Substitutions in an antibody Fv designed against SecB

The target was the protein-export protein SecB from Rhodospirillales.

Target sequence: MPSLGGGPTTPEPVLPPLVLSTQYVRDLSFRVPGAPGVYAMQPLQPHVTVQLDVQARQAQENHPVFEVALLIKCSATTHRPAEGQEPPQTAFLLELAYCGIFTLQNVMQAAVEPLLLAECPRLLFPFARSVLADITREAGFPPVMLQPIDFVAMLQTRKLAQGTTAPAPDSQPEQDTGAAAPS

Starting Fv, numbered sequentially along each chain: VH: EVQLLESGGGLVQPGGSLRLSCAASGFTFDDYAMSWVRQAPGKGLEWVSSISEDGSSTYYADSVKGRFTISRDNSKNTLYLQMNSLRAEDTAVYYCARRDRGWIKDKKDEPVWGQGTTVTVSS VL: QAVLTQPASLSASPGASASLTCTLRSGISVGYISFYWYQQKPGSPPQYLLRYNSDYFKQQGSGVPSRFSGSKDASANAGILLISGLQSEDEADYYCMILQNGRWVFGGGTKLTVL

Modelled complex:
Amino acid sequence: MPSLGGGPTTPEPVLPPLVLSTQYVRDLSFRVPGAPGVYAMQPLQPHVTVQLDVQARQAQENHPVFEVALLIKCSATTHRPAEGQEPPQTAFLLELAYCGIFTLQNVMQAAVEPLLLAECPRLLFPFARSVLADITREAGFPPVMLQPIDFVAMLQTRKLAQGTTAPAPDSQPEQDTGAAAPS
Amino acid sequence: EVQLLESGGGLVQPGGSLRLSCAASGFTFDDYAMSWVRQAPGKGLEWVSSISEDGSSTYYADSVKGRFTISRDNSKNTLYLQMNSLRAEDTAVYYCARRDRGWIKDKKDEPVWGQGTTVTVSS
Amino acid sequence: QAVLTQPASLSASPGASASLTCTLRSGISVGYISFYWYQQKPGSPPQYLLRYNSDYFKQQGSGVPSRFSGSKDASANAGILLISGLQSEDEADYYCMILQNGRWVFGGGTKLTVL
């Protein structure tokens, strides 16, 4: 307990719950199967569809060190699908895995998933967005510029798309380590 | 289909040498750390050695350190175990195993085992 | 170096549940440890069942029925494999494993008999 009226001790700094140590492009693939013909479009404005996913793994055994991957697939077509018209042709395909190494510090277990699957991808997203824009621009297309993404909403949607979010297994089987009761 | 196929087992005298091979197919071999695990007759599983994806890190059980050398050739999708100074207690079925990478919710990211190759060390 | 202890045998009736324990010796916490579980039938190689670190970091092996599940008992410093709705085909040896400093550490295995 500090002395009365003296200068109080400086509180210990609170460790950030999340530390990013390294980030990198793990995989990048870009193809233009419609070259050279696709570049004759007027205007050169392919219709682009983007799929985005997040994955995580423990990168260091028995430690709270994780690799988080922001996975992005872009498919571009010569025009939007339209009734009564020929199916659009692929203009380009782009796949990106943009990753970071994160350490969790003093994190409650309930917070682990939202940190890794929402907060980590939020931190990586501006860099992945820049890679997409740069690659598509250098390839001679209008750059693909992703809008900001609500990764919390995306995590909730991912849980619903997996059917019921199974409740955490809280039926703890501590009642037996050996023999089961007769059925 | 992911497959691991061991070969090179056989009968050898104590003090002899063998080289085991494990041919991998159906996955990108150099994305995965690999291991050798053995099982003596009637006994449990015993880890022998592991090697990192690019081969830069190797690990050995104390019982084999200095006698066994793990290696890999990523251009041939093959894992190796050079076993020297063999002893009777090295008699076992030797399994090649692929380690998972630890991705959550990736159903294909799992450990995979080969069928095993038998090494018998006796005079 | 970590040591994993499993009971040598366990018996259970068809339709019941079996709880297979994998105890990590005292002084080493189960905290961020992933427990791997393998099934082995006579004359066959081990087959991967699942891994469990937490409810958010777990993975079911391909083709492994949902009646197989993992958990931890922090008070016992143990990983747990729960097999519910036991079937005769579940009779096998079961091994737990953890990773430590690039090493694989196996438990001694539990022989499960379904009577």

All structures and outcomes described here were predicted by computation, and none was measured in an experiment.

The first step was light L99F, in CDR-L3, where the leucine had only grazed the target's loop residues E61 and N62. The variant was predicted to bind more tightly than the starting design and became the baseline. The phenylalanine lay against target E61 and made a backbone hydrogen bond to N62, suggesting that the larger ring reached a surface the leucine had left mostly uncovered.

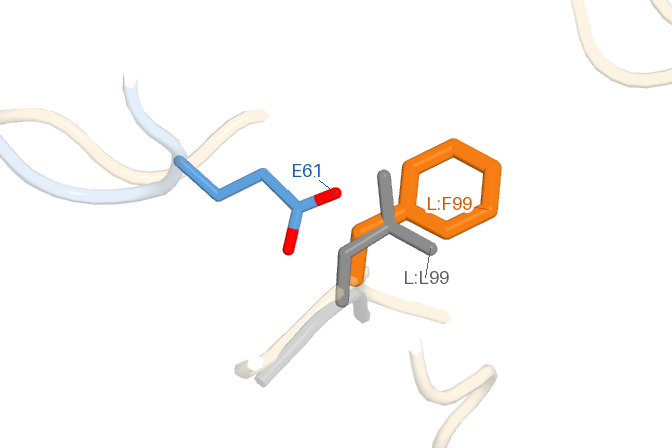
Light L99F beside target E61, with the old side chain in gray, the new one in orange and the target in blue. These views use one predicted model apiece and draw its polar contacts as dashes; only those that persist from model to model count as bonds in the text.

Heavy I104V shortened a CDR-H3 residue that shared a main-chain hydrogen bond with target A56 and touched L117. In the prediction this made little difference to binding, and the isoleucine stayed. The valine kept only marginal contact with A56, but heavy K105 settled against target Q55, which may have offset the loss.

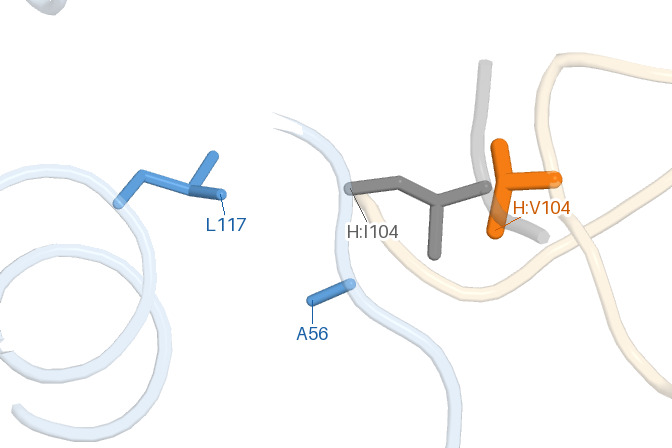
Heavy I104V with target A56 and L117.

Heavy R99E/light N101S altered two partners of target E61: a salt bridge from CDR-H3 and a backbone hydrogen bond from CDR-L3. The modelled complex was far looser than that of the baseline, and the pair was dropped. The variant could not be placed reliably on the target. Repulsion between the two glutamates was a plausible cause, although the serine's share was not separated.

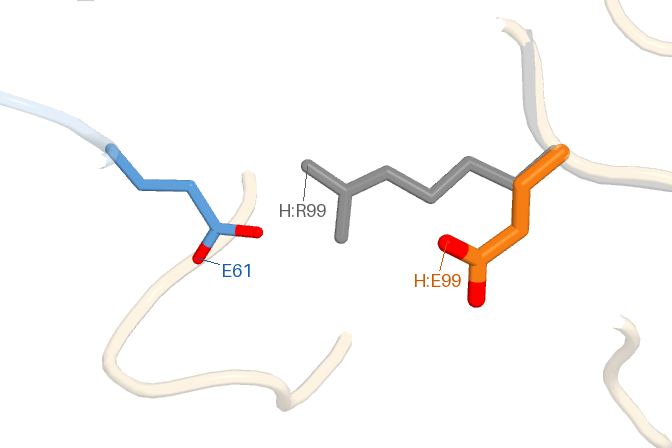
Heavy R99E near target E61, with the variant superimposed on the earlier design's pose.

The next step was heavy R101G/light Q100N. The CDR-H3 arginine had made a backbone hydrogen bond to target R57, and the CDR-L3 glutamine had skimmed E61 and N62. The pair was expected to improve binding and was carried forward. Neither new residue made much contact, but heavy G102 gained a main-chain hydrogen bond with target Q58 and heavy I104 reached F66, while heavy W103 left R26, E67 and A69. Glycine may have let the loop lie closer along the target strand, though neither substitution was tested alone.

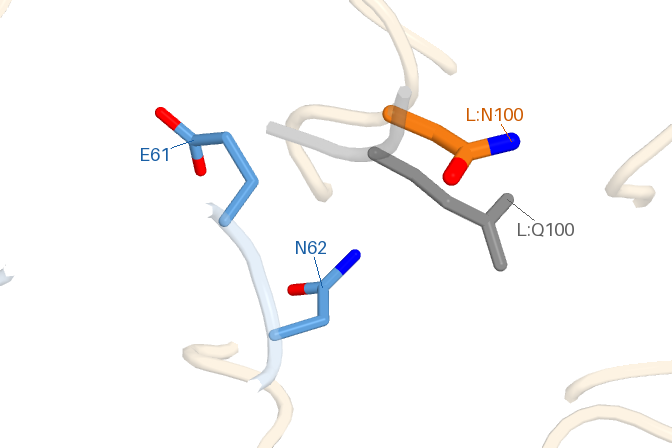
Light Q100N with target E61 and N62.

Heavy G101D/light Y56I replaced that glycine, which only brushed target R57, and a CDR-L2 tyrosine resting on the helix residue Q109. According to the model, the pair likely had no effect on binding, so the baseline was kept. The aspartate made a backbone hydrogen bond to R57, and the isoleucine lay on target E113. Heavy W103 regained E67 and A69 and heavy I104 bonded to Q55, but the Q58 and F66 contacts from the preceding step disappeared. Gains and losses apparently balanced.

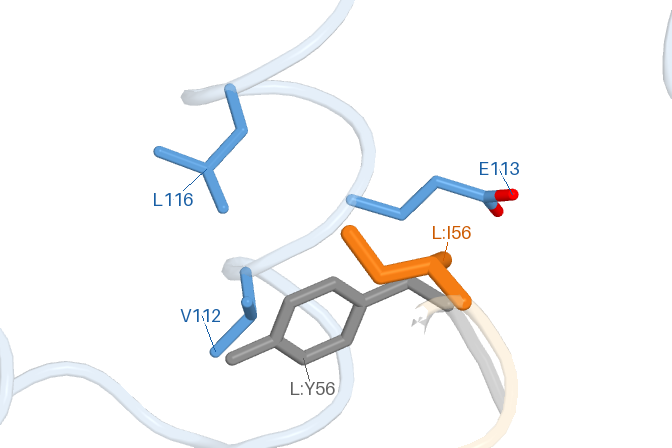
Light Y56I with target V112, E113 and L116, with the old binder superimposed on the new pose.

Heavy R99N/W103I changed the arginine paired with target E61 and the CDR-H3 tryptophan covering the target's strand residues Q55, A56 and R57. It greatly weakened predicted binding and was discarded. No dependable binding geometry emerged. Losing a charge pair and a broad ring together could have accounted for this, but the step did not apportion the effect.

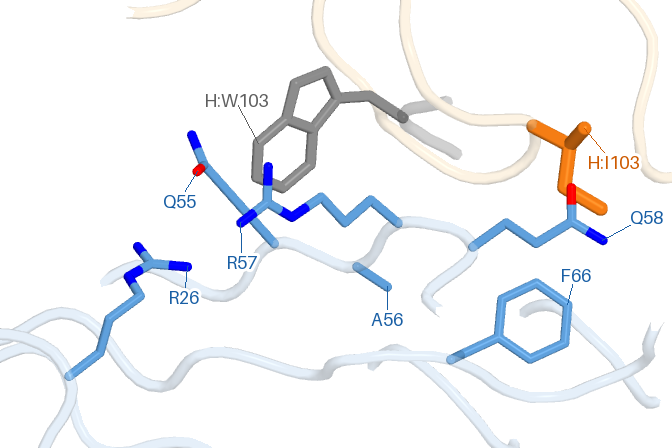
Heavy W103I overlaid on the earlier design's pose, with target R26, Q55, A56, R57, Q58 and F66.

Heavy G102S/light D55P involved the glycine bonded to the main chain of target Q58 and a CDR-L2 aspartate at the fringe of Q109. This variant was predicted to bind far less tightly than the baseline and was not retained. Its position on the target was too uncertain to assign contacts. Both removing a glycine and adding a proline restrict the backbone, so either could have distorted its loop.

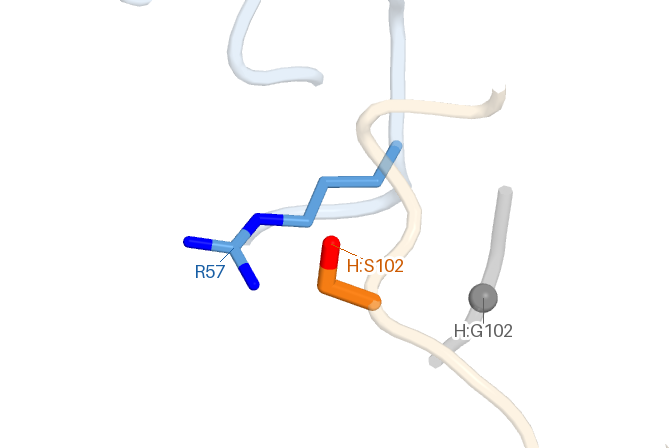
Heavy G102S beside target R57, with the variant placed on the earlier design's pose.

Heavy W103D exchanged only the tryptophan lying across target Q55, A56 and R57. The computed result was a loss for binding, and the tryptophan stayed. The aspartate scarcely reached those residues. Heavy K105 formed a salt bridge with target D53 and a hydrogen bond to the V54 backbone, and light F99 gained contact with E61, but these evidently did not replace the broad cover of the indole ring.

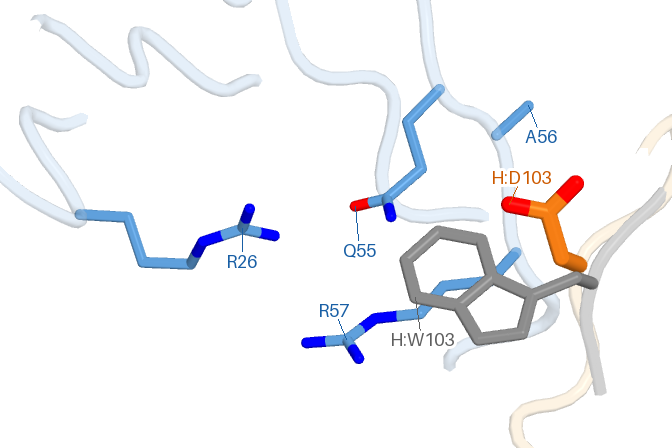
Heavy W103D with target R26, Q55, A56 and R57.

Light S54A removed the hydroxyl from a CDR-L2 serine that sat against target Q109. The modelled complex was far tighter, and this variant became the baseline. The alanine itself hardly met Q109, but in CDR-L1 light G31 gained a backbone hydrogen bond to that residue and light Y32 came against target F66. The benefit therefore seemed indirect, with the smaller side chain perhaps freeing Q109 to engage the neighboring loop.

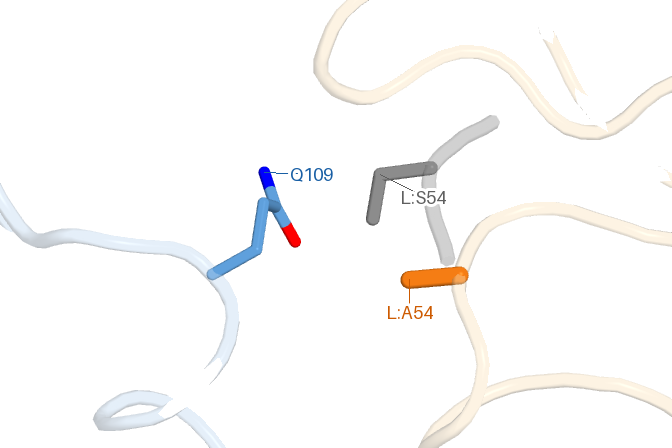
Light S54A beside target Q109.

In heavy D109S/light Y32K, the CDR-H3 aspartate had no persistent target contact, whereas the tyrosine had lain against target H63, P64 and F66 and made a backbone hydrogen bond to Q58. The pair was expected to weaken binding severely and was set aside. No trustworthy pose was obtained. A flexible, charged lysine was probably a poor match for that patch of rings, although an effect of D109S on loop shape could not be excluded.

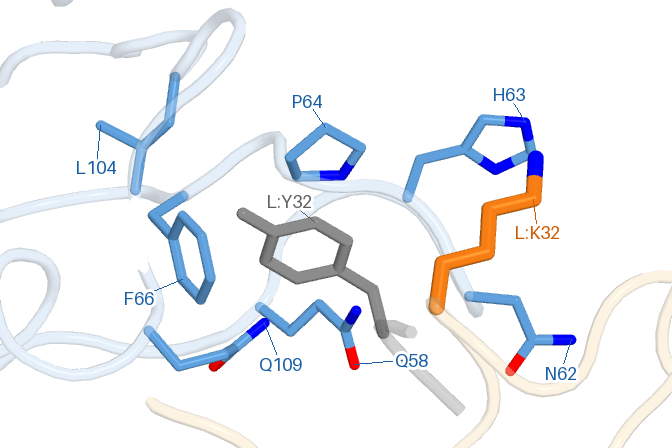
Light Y32K overlaid on the earlier design's pose, with target Q58, N62, H63, P64, F66, L104 and Q109.

Heavy R99N was then tried by itself, at the salt bridge with target E61. The model indicated that it likely diminished binding by a large margin, and the baseline stood. The short, neutral asparagine held no lasting contact with the target. This pointed to the arginine's charge, reach or both as important, and the substitution might alone have explained the earlier result for heavy R99N/W103I.

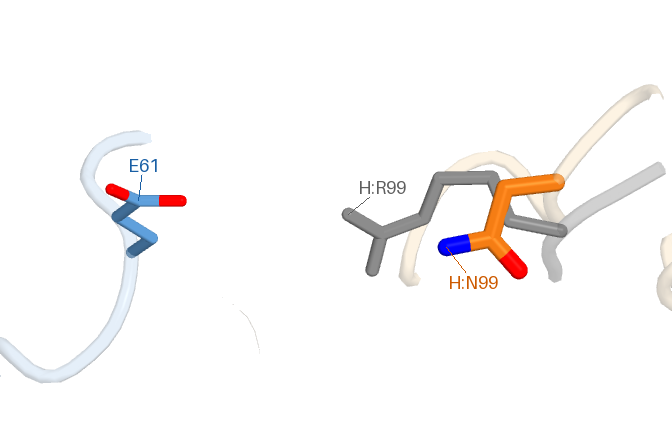
Heavy R99N with target E61.

Light Y56F took the hydroxyl off a tyrosine that in this baseline rested on the target's helix residues V112 and E113. It left predicted binding essentially unchanged and was not adopted. The phenylalanine kept both contacts, and heavy K105 added one with target L117. The hydroxyl thus appeared dispensable.

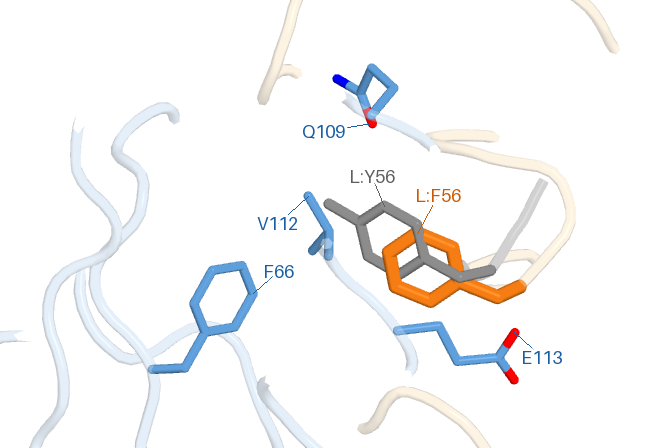
Light Y56F with target F66, Q109, V112 and E113.

Heavy R99Q put a longer amide than asparagine in place of the arginine bridging to target E61. Taken alone, it was predicted to bind far less tightly than the baseline, and the arginine was retained. The glutamine found no stable partner, and the contacts of light G31 with target Q109 and light Y32 with F66 were lost. As with glutamate and asparagine, the likely deficit was a positive charge able to reach E61.

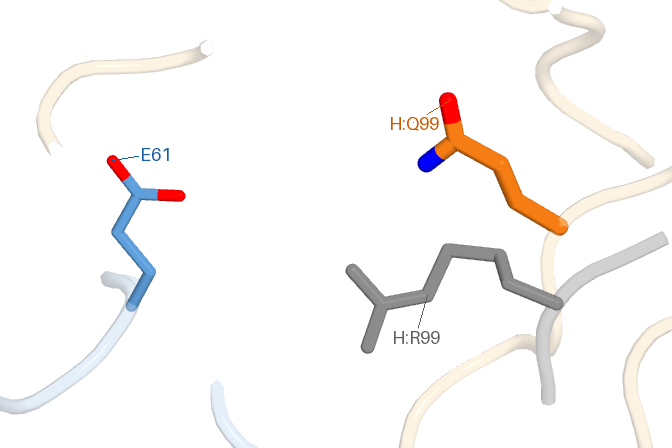
Heavy R99Q with target E61.

Heavy G102N/I104L altered both residues paired with the main chain of the target strand: the glycine at Q58, and the isoleucine at A56, which also touched F66. The calculation showed a large loss for binding, and neither was kept. The pose shifted, leaving the asparagine without a regular contact and the leucine just brushing target E67. Heavy W103 left Q55 and A56, and heavy K105 lost a salt bridge with E113. New contacts formed with target R57, Q58 and L116, but presumably could not make up for the disrupted strand pairing.

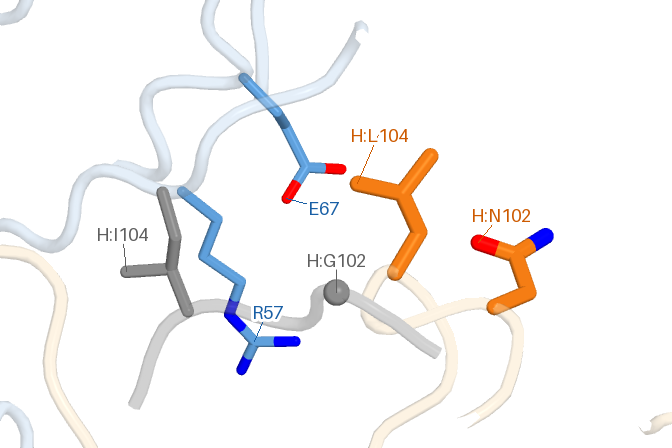
Heavy G102N/I104L with target R57 and E67, with the old binder superimposed on the new pose.

Light Y56T placed a threonine where the tyrosine had covered target V112 and E113. The computed complex was far looser, and the substitution was rejected. The threonine reached only E113, while light G31 lost its bond to target Q109 and light Y32 came off F66. Since phenylalanine had been tolerated, as had isoleucine in a paired step, the position seemed to need nonpolar bulk.

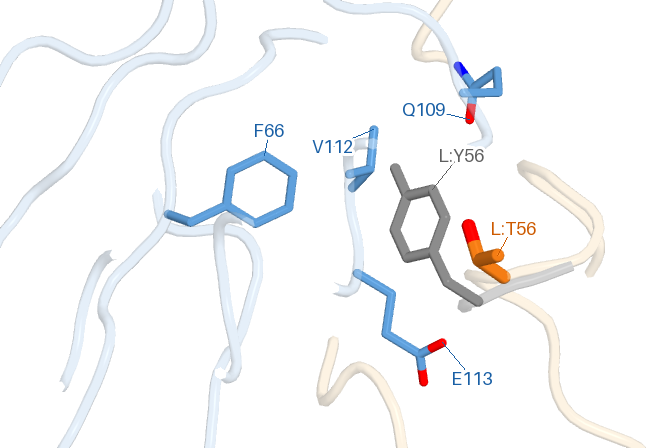
Light Y56T with target F66, Q109, V112 and E113.

Heavy G102E added an acidic side chain to the glycine bonded to target Q58. It was expected to weaken binding, and the glycine remained. The main-chain bond survived, but heavy K105 traded its salt bridge with target E113 for one with D53 and came against the positively charged R158. That rearrangement, with like charges close together, may have been the cost.

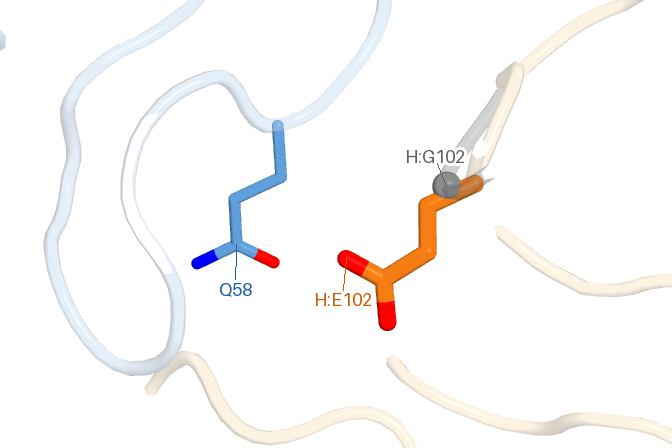
Heavy G102E beside target Q58.

The best design overall was the baseline reached with light S54A. It carried heavy R101G and light S54A/L99F/Q100N, had a confidently modelled interface, and was predicted to bind far better than the starting Fv.

Final sequence: VH: EVQLLESGGGLVQPGGSLRLSCAASGFTFDDYAMSWVRQAPGKGLEWVSSISEDGSSTYYADSVKGRFTISRDNSKNTLYLQMNSLRAEDTAVYYCARRDGGWIKDKKDEPVWGQGTTVTVSS VL: QAVLTQPASLSASPGASASLTCTLRSGISVGYISFYWYQQKPGSPPQYLLRYNADYFKQQGSGVPSRFSGSKDASANAGILLISGLQSEDEADYYCMIFNNGRWVFGGGTKLTVL

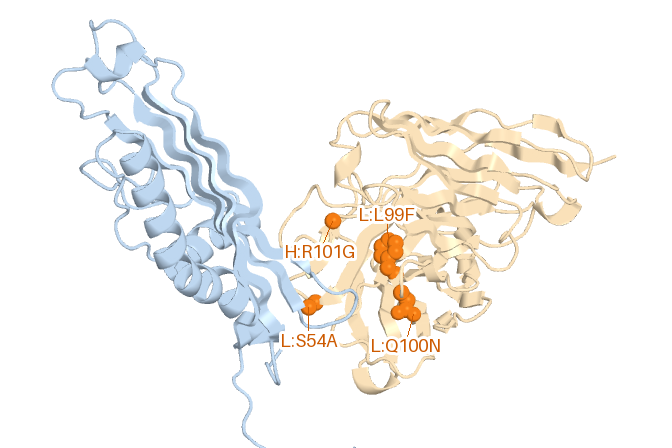
The whole final complex, with the target in pale blue, the binder in pale orange and side chains that differ from the start as orange spheres.

In the heavy chain, the predictions favored an arginine at position 99 to pair with target E61, and a CDR-H3 running along the target strand from Q55 to Q58. That stretch did best with glycine at 102, a broad aromatic side chain at 103 and a branched nonpolar residue at 104, where isoleucine and valine were comparable. Heavy K105 supplied a salt bridge to target E113, though it was never varied itself.

In the light chain, they favored phenylalanine at 99 against the target's E61–N62 loop, a small alanine at 54 near Q109, and nonpolar bulk at 56 over V112 and E113. Tyrosine at light 32, on target H63, P64 and F66, was supported only by a paired step, as were heavy G101 and light N100. The predictions argued against neutralizing or reversing the charge of heavy R99, adding a side chain to heavy G102, and replacing heavy W103 or light Y56 with a small polar residue.